The starting design is a 122-residue nanobody (VHH) modelled against an SDR family oxidoreductase from Enterobacteriaceae. All structures and outcomes here reflect a computed view of the interface, not laboratory measurements.

Target sequence: MQQQTSPAKVWFITGAARGIGLSLARQLLARGDTVAATSRTLTSLRQVFGDDNARLLALEVDLVNEVSVQKAINSTIAAFGHIDCVVNNAGYGQQGTIEALTDSELRRNFDVNVFAPLHVLRHALPHMRTRRSGHIFNVASIVGFQGGYAGWGSYVASKFALAGLTETLAAELAELNIRATVVYPGPCAPGSCRRRRWSWPSAQSLIIPKLRPRWTSI

Starting binder sequence: QVQLQESGGGLVQPGGSLRLSCSASGSTSGIDDMGWYRQALGKQRELVANIISDFITDYIDSVKGRFTISRDNAKNMVYLQMNSLKPEDTAVYFCNAIAANPERPDDGYMYWGQGTQVTVSS

Predicted complex (target, then binder):
């Protein structure tokens, strides 16, 4: 069992009502950190977190609406004084062959998986810049560096785009003591790390080493 | 629209093992999270283990190292291997799933099974 030995941190996590966002939020709360958790509805957040946790701020956010995102960031800062970490986790997979995908399906997939993270960054980064402190985690997928998945082209493209934007952002933020990390959730390689368990001790534990050596197969 | 059915509960001696299974049926294509909660007599329902896709796992501290969650996405099955069982593990174990909301992908619908009793006693 890991113990928190550093100062507690404030996290802003999108898509926290299910999946990786929920798992991460639960682990952070358990170790004593503070979480602003977003979902499209408060009902979905209350189902998984309940109503009575002083370290959790449940936020109803329409991520494709930049004003809604701005309000959520401002509410987090008002409640907790600052934001240490942002996790852009909300996203979805759009199924369809390249030939069959409509323009509106592609655009909606990018609105959520690519442009919504940019809304969050646009409103969180000025605060982190002033503090010269922060860490951005953009959650991609194993398909974000491996594009051989027929019928998932929109989703694959959106995760490649997010990864590329994050790498550029990391370079832009380096002198500001702000980090940006692409997270590729996936199993660990046999013999290189433990496969049965995932927990949150650092940004490096969110990057699965097995996937990096396999990148050339894309 | 999702139905969850647990199996594998029973009576076991301390130090023994059980394997719980849960099948999901119905509109299962949107299920991302599957897991297990438990409720001991007179206690609130608590998370035991959760698995996302088939590789990201989360456990409460009291079961780490003893319980293993796994999932077969092709069969829509989730399993909980429970080793080194203790009397404090006695509870009704519920299968749980969270399915994506197609219209709001960052929301979820939570579903529950009926529960299966696990009793650990000498």
């Amino acid at each position: 069992m890991q113990q928190q030995t550093s100062p507690a941190k404030v996290w802003f996590i999108t898509g926290a009502a299910r999946g990786i966002g929920l798992s991460l939020a639960r682990q952070l709360l358990a170790r004593g950190d503070t979480v602003a958790a977003t979902s499209r509805t408060l009902t979905s957040l209350r189902q998984v977190f309940g109503d009575d946790n002083a370290r959790l701020l449940a936020l109803e956010v329409d991520l494709v609406n930049e004003v809604s995102v701005q309000k959520a960031i401002n509410s987090t800062i008002a409640a907790f004084g600052h934001i240490d970490c942002v996790v852009n986790n909300a996203g979805y997979g759009q199924q369809g062959t390249i030939e069959a995908l409509t323009d509106s399906e592609l655009r909606r997939n990018f609105d959520v998986n690519v442009f919504a993270p940019l809304h969050v960054l646009r409103h969180a980064l000025p605060h982190m810049r002033t503090r010269r402190s922060g860490h951005i985690f953009n959650v991609a997928s194993i398909v974000g560096f491996q594009g051989g998945y027929a019928g998932w082209g929109s989703y694959v493209a959106s995760k490649f785009a997010l990864a590329g934007l994050t790498e550029t952002l990391a370079a832009e933020l380096a002198e500001l003591n702000i980090r940006a990390t692409v997270v590729y959730p996936g199993p660990c390689a046999p013999g290189s790390c433990r496969r049965r368990r995932w927990s949150w001790p650092s940004a490096q534990s969110l990057i699965i080493p097995k996937l990096r050596p396999r990148w050339t197969s894309i | 629209q999702v139905q969850l059915q647990e199996s594998g509960g029973g009576l076991v001696q301390p130090g023994g093992s059980l394997r719980l299974s849960c099948s999901a049926s119905g509109s299962t294509s949107g299920i991302d999270d599957m897991g297990w909660y438990r409720q001991a007599l007179g206690k609130q329902r608590e998370l035991v283990a959760n698995i996302i896709s088939d590789f990201i796992t989360d456990y409460i501290d009291s079961v780490k190292g003893r319980f293993t969650i796994s999932r077969d996405n092709a069969k829509n099955m989730v399993y909980l291997q429970m080793n080194s069982l203790k009397p404090e593990d006695t509870a009704v174990y519920f299968c749980n799933a969270i399915a994506a909301n197609p219209e709001r992908p960052d929301d979820g619908y939570m579903y529950w099974g009926q529960g299966t009793q696990v009793t650990v006693s000498s």

Numbering is sequential along each chain rather than by an antibody scheme. The binder's CDR3 lies against target Arg18 and the stretch from Ser39 to Ser44. CDR1 meets target Arg18 and Gly19, CDR2 covers target Gly19, Ile20, Gly186 and Trp198, and framework residues Tyr37 and Leu47 engage target Arg26. Each trial mutates the parent sequence, meaning the best binder so far.

## Trial 1: I52V and D107A

Binder Ile52 rests on target Gly19, while binder Asp107 hydrogen-bonds to target Arg18, Ser39, Arg40, Thr41 and Ser44. If I52V and D107A are made together, predicted binding goes down sharply. No reliable pose emerges. Losing the aspartate's hydrogen bonds is a plausible cause, although the mutations are not separated here.

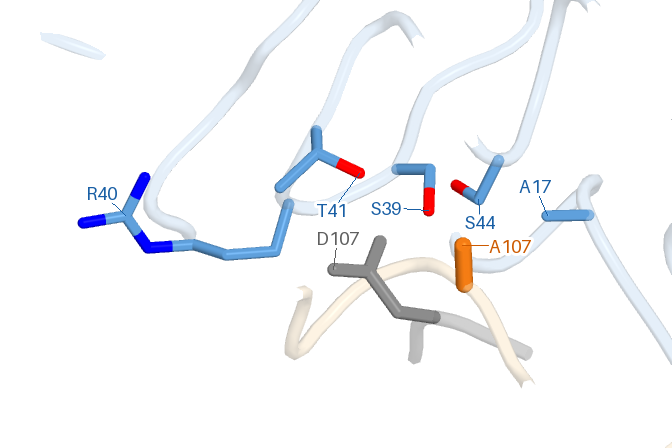
D107A is overlaid on the parent pose near target Ser39, Thr41 and Ser44, with the old side chain gray, the new one orange and target residues blue. Dashes in these pictures mark polar contacts in a single prediction; the text counts only contacts that most of the models share.

## Trial 2: F55L and D106F

Binder Phe55 contacts target Gly186, and binder Asp106 hydrogen-bonds to target Ser39 and Arg40. For F55L with D106F, predicted binding is much lower. The binder cannot be placed with confidence. A bulky ring may fit poorly in the aspartate's polar site, but F55L could also contribute.

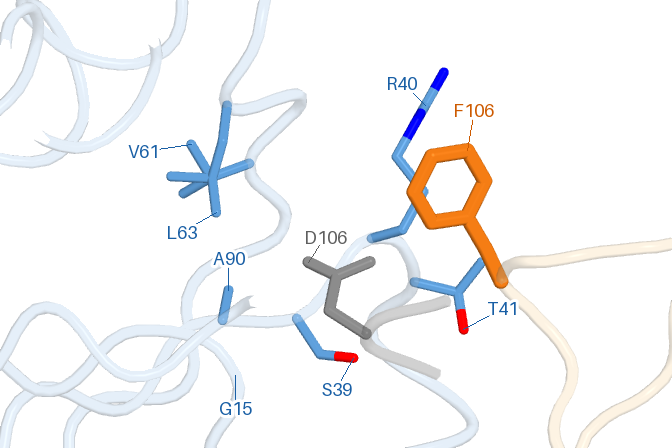
D106F is overlaid on the parent pose near target Ser39, Arg40 and Leu63.

## Trial 3: D33L and Y59P

Binder Asp33 lies against target Arg18 and hydrogen-bonds to the Gly19 backbone, while binder Tyr59 only grazes target Arg197. With D33L and Y59P, the modelled interaction is severely undermined. The pose is uncertain. Leucine cannot accept the hydrogen bond and proline may distort the binder's backbone, so either could be responsible.

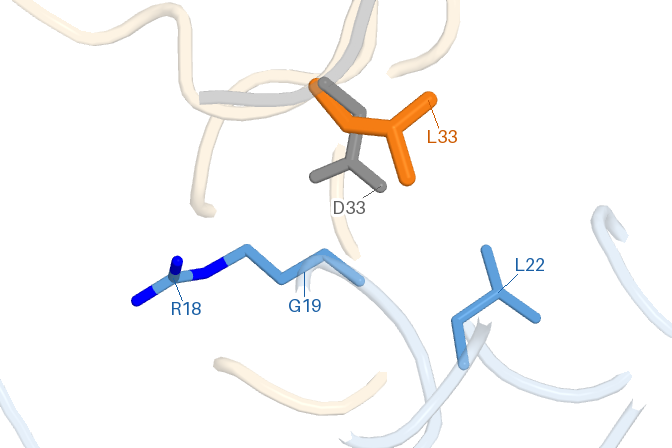
D33L is overlaid on the parent pose beside target Arg18, Gly19 and Leu22.

## Trial 4: D107G

D107G removes the binder side chain that bonds to the hydroxyls of target Ser39, Thr41 and Ser44 and the backbone of Arg40 and Thr41. In this variant, the predicted interaction is greatly weakened. No dependable pose remains, suggesting that the carboxylate anchors CDR3, though glycine may also loosen the loop.

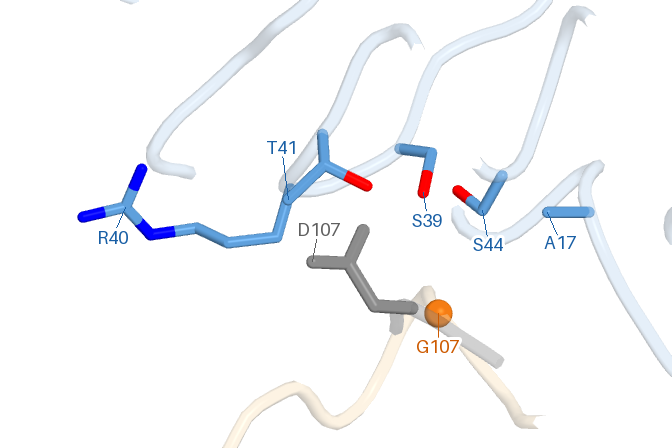
D107G is shown with target Ser39, Arg40, Thr41 and Ser44.

## Trial 5: D58T and P102W

Binder Asp58 skims target Ser23, Arg26 and Gln27, and binder Pro102 just reaches target Arg108. The D58T and P102W variant is predicted to be strongly affinity-lowering. Its placement is unresolved. Such faint original contacts do not explain the loss, although the proline may help shape CDR3.

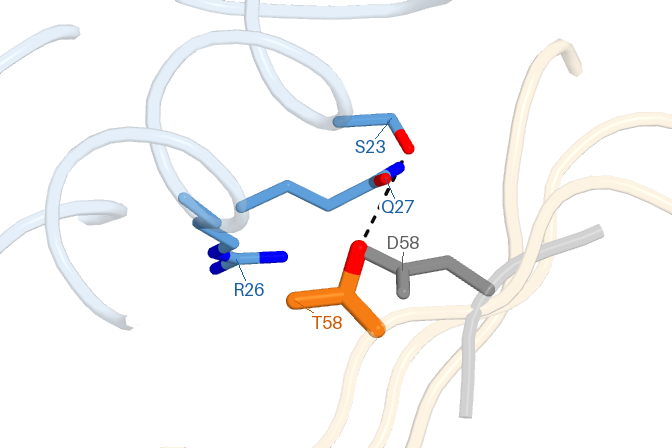
D58T is shown with target Ser23, Arg26 and Gln27.

## Trial 6: D58E

D58E lengthens binder Asp58, which sits at the edge of the target helix bearing Ser23 and Arg26. Should the binder carry it, affinity is expected to hold about steady. Glu58 hydrogen-bonds to target Ser23 and forms a salt bridge with Arg26, while binder Ile98 loses contact with target Arg18. These changes may offset each other, and the mutation is not kept.

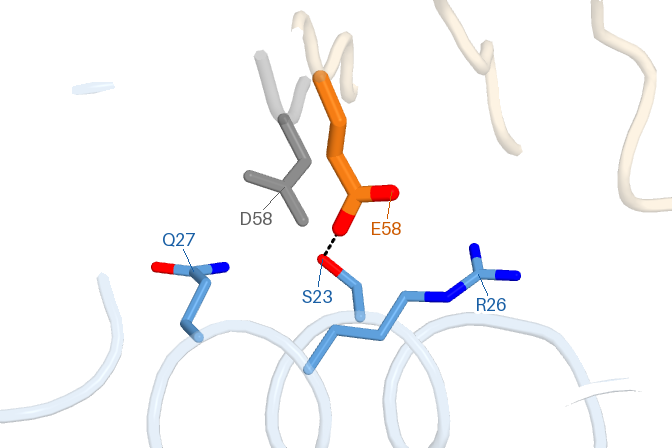
D58E is shown with target Ser23, Arg26 and Gln27.

## Trial 7: D106G and D107N

Binder Asp106 and Asp107 together grip the target segment around Ser39 to Thr41. If D106G and D107N are introduced, predicted binding drops steeply. No convincing pose is found. Removing both charges beside target Arg40 probably disrupts the polar network, even though asparagine resembles aspartate in shape.

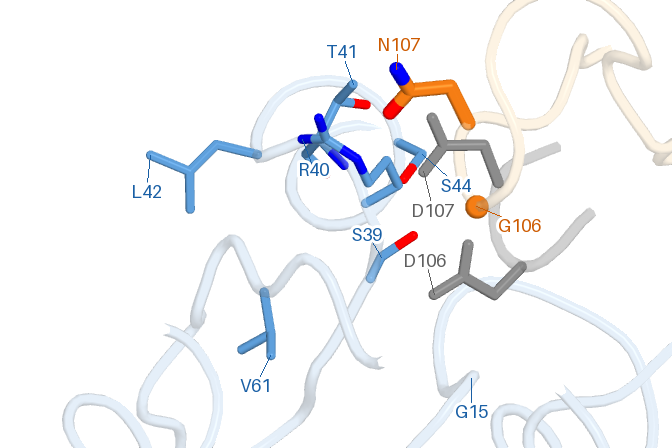
D106G and D107N are overlaid on the parent pose near target Ser39, Arg40, Thr41 and Ser44.

## Trial 8: D33S and D58N

Binder Asp33 contacts target Arg18 and Gly19, whereas binder Asp58 only brushes the adjoining target helix. For D33S with D58N, computed binding is far lower. The complex has no trustworthy arrangement. Serine may be a poor substitute for a carboxylate at the Gly19 backbone, though D58N is not excluded.

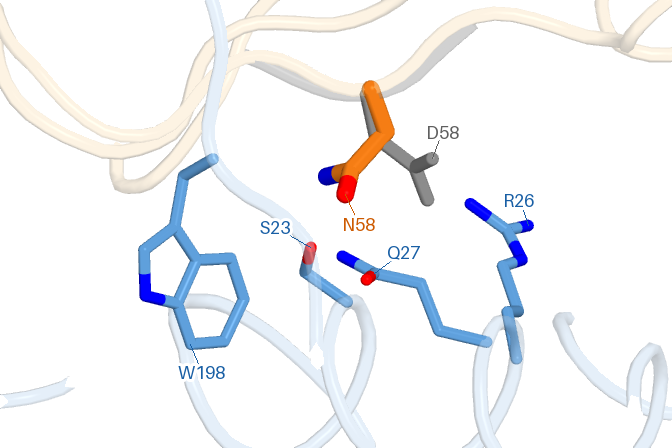
D58N is overlaid on the parent pose near target Ser23, Arg26, Gln27 and Trp198.

## Trial 9: D33N

D33N neutralizes the binder aspartate beside target Arg18 and Gly19 while keeping its size. Owing to this mutation, the predicted interaction is badly undermined. The binder has no well-defined pose. The position appears to need negative charge, which would suit both a backbone amide and a nearby arginine.

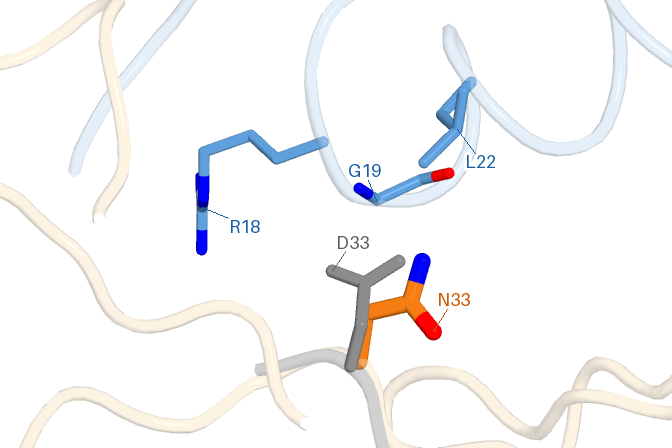
D33N is shown with target Arg18, Gly19 and Leu22.

## Trial 10: F55W and D107N

Binder Phe55 sits on target Gly186, and binder Asp107 bonds to target Ser39, Thr41 and Ser44. In the F55W and D107N variant, the modelled interaction is much weaker. Its geometry is uncertain. Asparagine swaps an acceptor oxygen for a donor group, which may mismatch this site, but the tryptophan's share is unknown.

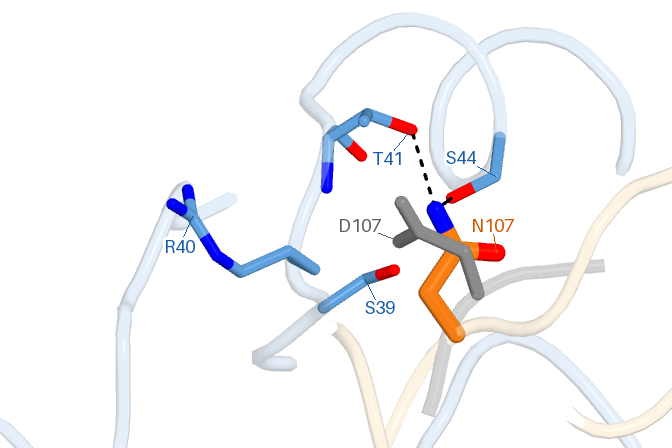
D107N is shown with target Ser39, Arg40, Thr41 and Ser44.

## Trial 11: D58H and A100E

Binder Asp58 lightly touches target Ser23, Arg26 and Gln27, and binder Ala100 rests against target Arg18. The D58H and A100E variant is computed to be heavily affinity-lowering. It yields no credible pose. Glutamate may crowd Arg18 despite its complementary charge, or histidine may sit poorly beside Arg26.

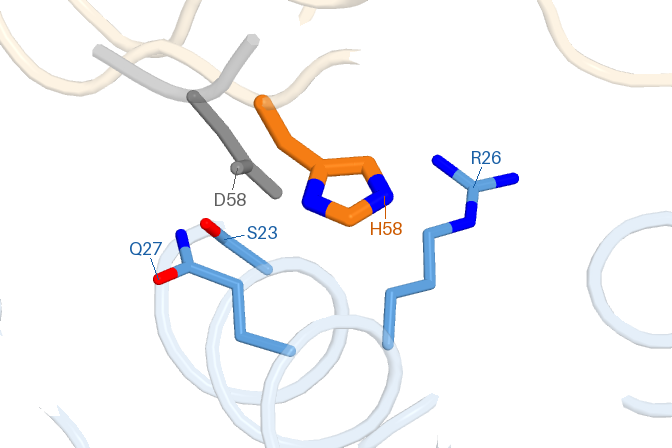
D58H is shown with target Ser23, Arg26 and Gln27.

## Trial 12: I52V

I52V shortens the binder side chain lying on target Gly19. Should the binder carry this mutation alone, its affinity is predicted to rise substantially. Val52 still lies on Gly19, so that contact does not explain the gain, though a smaller residue may let CDR2 settle better. The result points to D107A as the liability in trial 1. I52V enters the parent sequence.

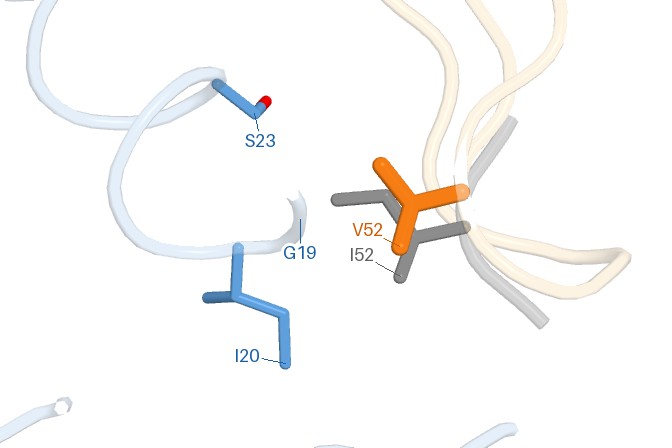
I52V is shown with target Gly19, Ile20 and Ser23.

## Trial 13: F55W and D106E

In the new parent sequence, Phe55 contacts target Gly186 and Pro187 and bonds through its backbone to Arg197. Binder Asp106 engages target Ser39 and Arg40. If F55W and D106E are made, predicted binding goes down. Trp55 spans target Pro185 to Pro187, but Glu106 merely grazes target Arg18, which binder Ala100 no longer contacts. The longer acid probably cannot occupy the aspartate's site.

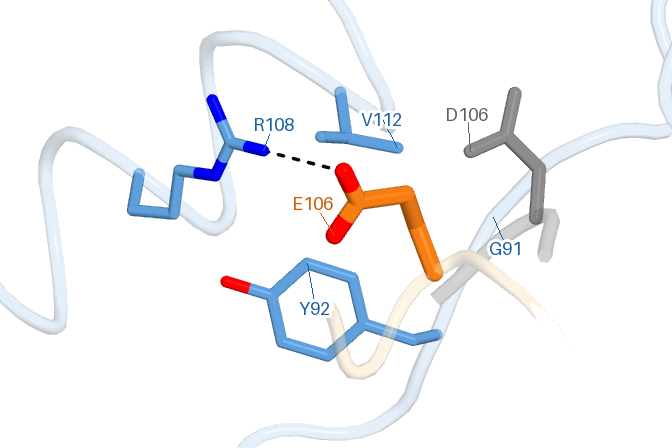
D106E is shown near target Gly91, Tyr92 and Arg108, with the parent binder overlaid on the variant pose.

## Trial 14: D33N and F55Y

Binder Asp33 still meets target Arg18 and Gly19, and binder Phe55 covers target Gly186 and Pro187. For D33N with F55Y, expected binding is far lower. No pose is well supported. D33N could account for this, as in trial 9, leaving the tyrosine's effect unknown.

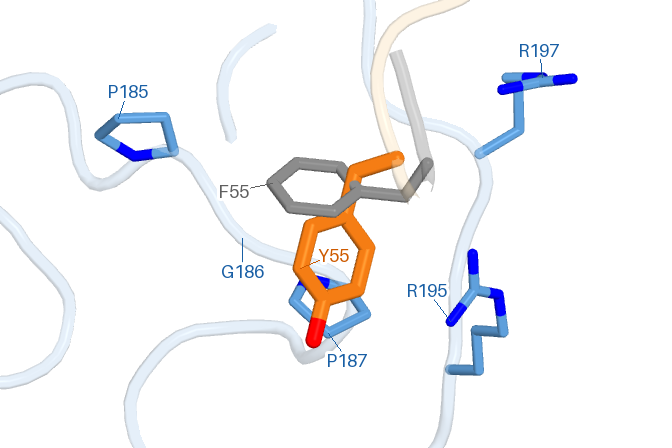
F55Y is overlaid on the parent pose near target Pro185, Gly186, Pro187 and Arg197.

## Trial 15: D54N and D107T

Binder Asp54 has no persistent target contact, while binder Asp107 maintains its network around target Ser39 to Ser44. With D54N and D107T, the predicted interaction is undermined. Thr107 keeps the backbone bond to target Arg18 and still rests on Arg40 and Thr41. The side-chain hydrogen bonds disappear, which likely explains the decline.

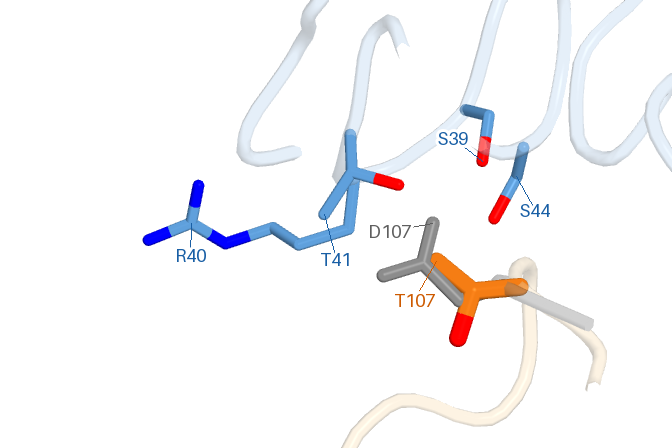
D107T is shown with target Ser39, Arg40, Thr41 and Ser44.

## Trial 16: F55W and I56L

Binder Phe55 lies over target Gly186 and Pro187, and binder Ile56 against target Ile20 and Trp198. In the F55W and I56L variant, the modelled interaction is strengthened. Trp55 extends to target Pro185, though the backbone bond to Arg197 is lost, and Leu56 adds target Ser23. Binder Arg104 also gains contact with target Thr41. Broader packing is the likely benefit, but neither mutation can be credited alone. Both join the parent sequence.

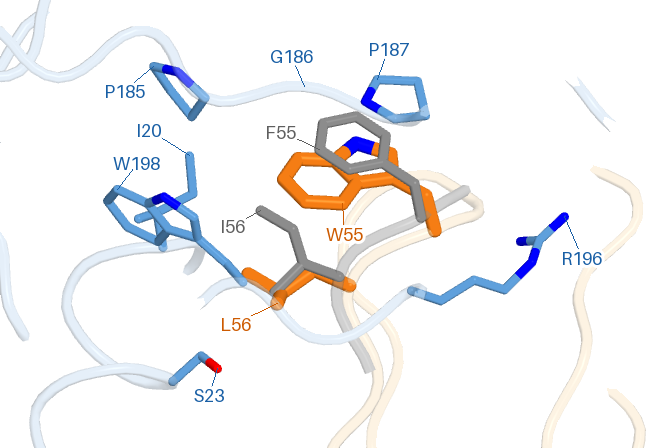
F55W and I56L are shown with target Ile20, Ser23, Pro185 to Pro187 and Trp198.

## Trial 17: L56V

L56V shortens the binder residue touching target Ile20, Ser23 and Trp198. This variant is predicted to be affinity-lowering. Val56 retains only a glancing contact with Ser23, so it seems too short to reach the hydrophobic patch. Leu56 stays.

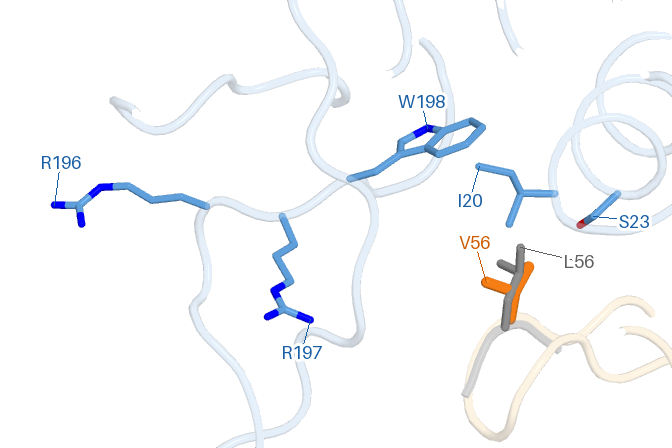
L56V is shown with target Ile20, Ser23 and Trp198.

## Trial 18: D54G and Y109D

Neither Asp54 nor Tyr109 of the binder consistently touches the target. Should the binder carry D54G and Y109D, its affinity is expected to rise. The new residues make no stable contact either. Binder Asp32 loses its salt bridge and Asp107 its backbone bond to target Arg18, and binder Arg104 leaves target Thr41. The contacts do not explain the gain, which might reflect loop shape or charge. Both mutations are kept.

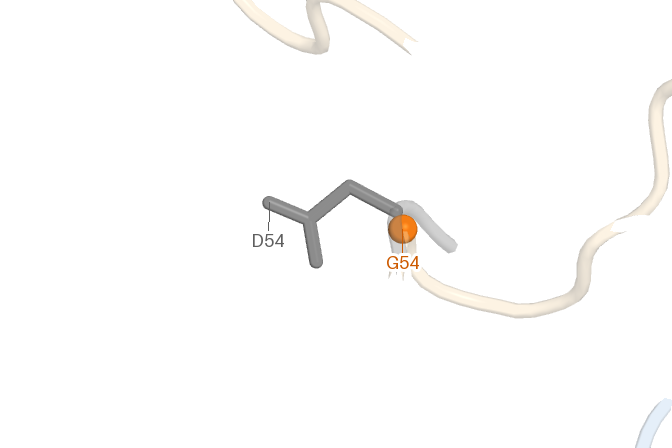
D54G is shown, with no target residue near enough to draw.

## Resulting design

The best design carries I52V, D54G, F55W, I56L and Y109D. It has a confidently modelled interface and is predicted to bind far better than the starting design.

Final binder sequence: QVQLQESGGGLVQPGGSLRLSCSASGSTSGIDDMGWYRQALGKQRELVANIVSGWLTDYIDSVKGRFTISRDNAKNMVYLQMNSLKPEDTAVYFCNAIAANPERPDDGDMYWGQGTQVTVSS

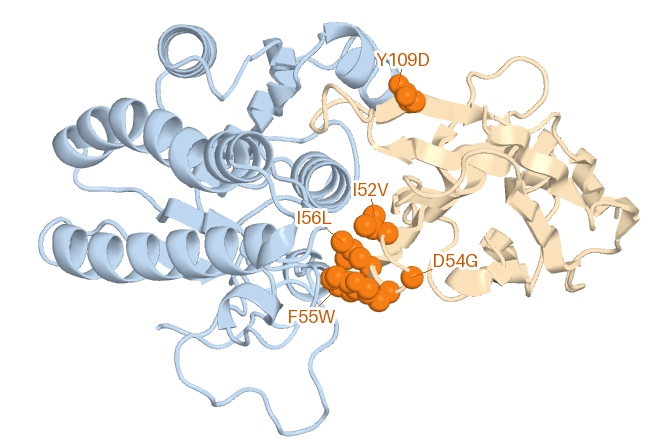
The final complex shows the target in pale blue, the binder in pale orange and the mutated side chains as orange spheres.

## What the predictions favor

The predictions favor aspartates at binder position 33, facing target Arg18 and Gly19, and at 107, facing target Ser39 to Ser44. Aspartate also seems preferred at 106, although that position changes only in paired mutations. Every variant replacing one of these has lower predicted binding, even with asparagine or glutamate.

In CDR2, they favor hydrophobic side chains sized to their sites: valine at 52 against target Gly19, and tryptophan at 55 together with leucine at 56, covering target Pro185 to Pro187, Ile20 and Ser23. Binder position 58 tolerates glutamate, and positions 54 and 109 offer room for change outside the contact surface. The changes to avoid are neutralizing or resizing the anchoring aspartates and shortening residue 56.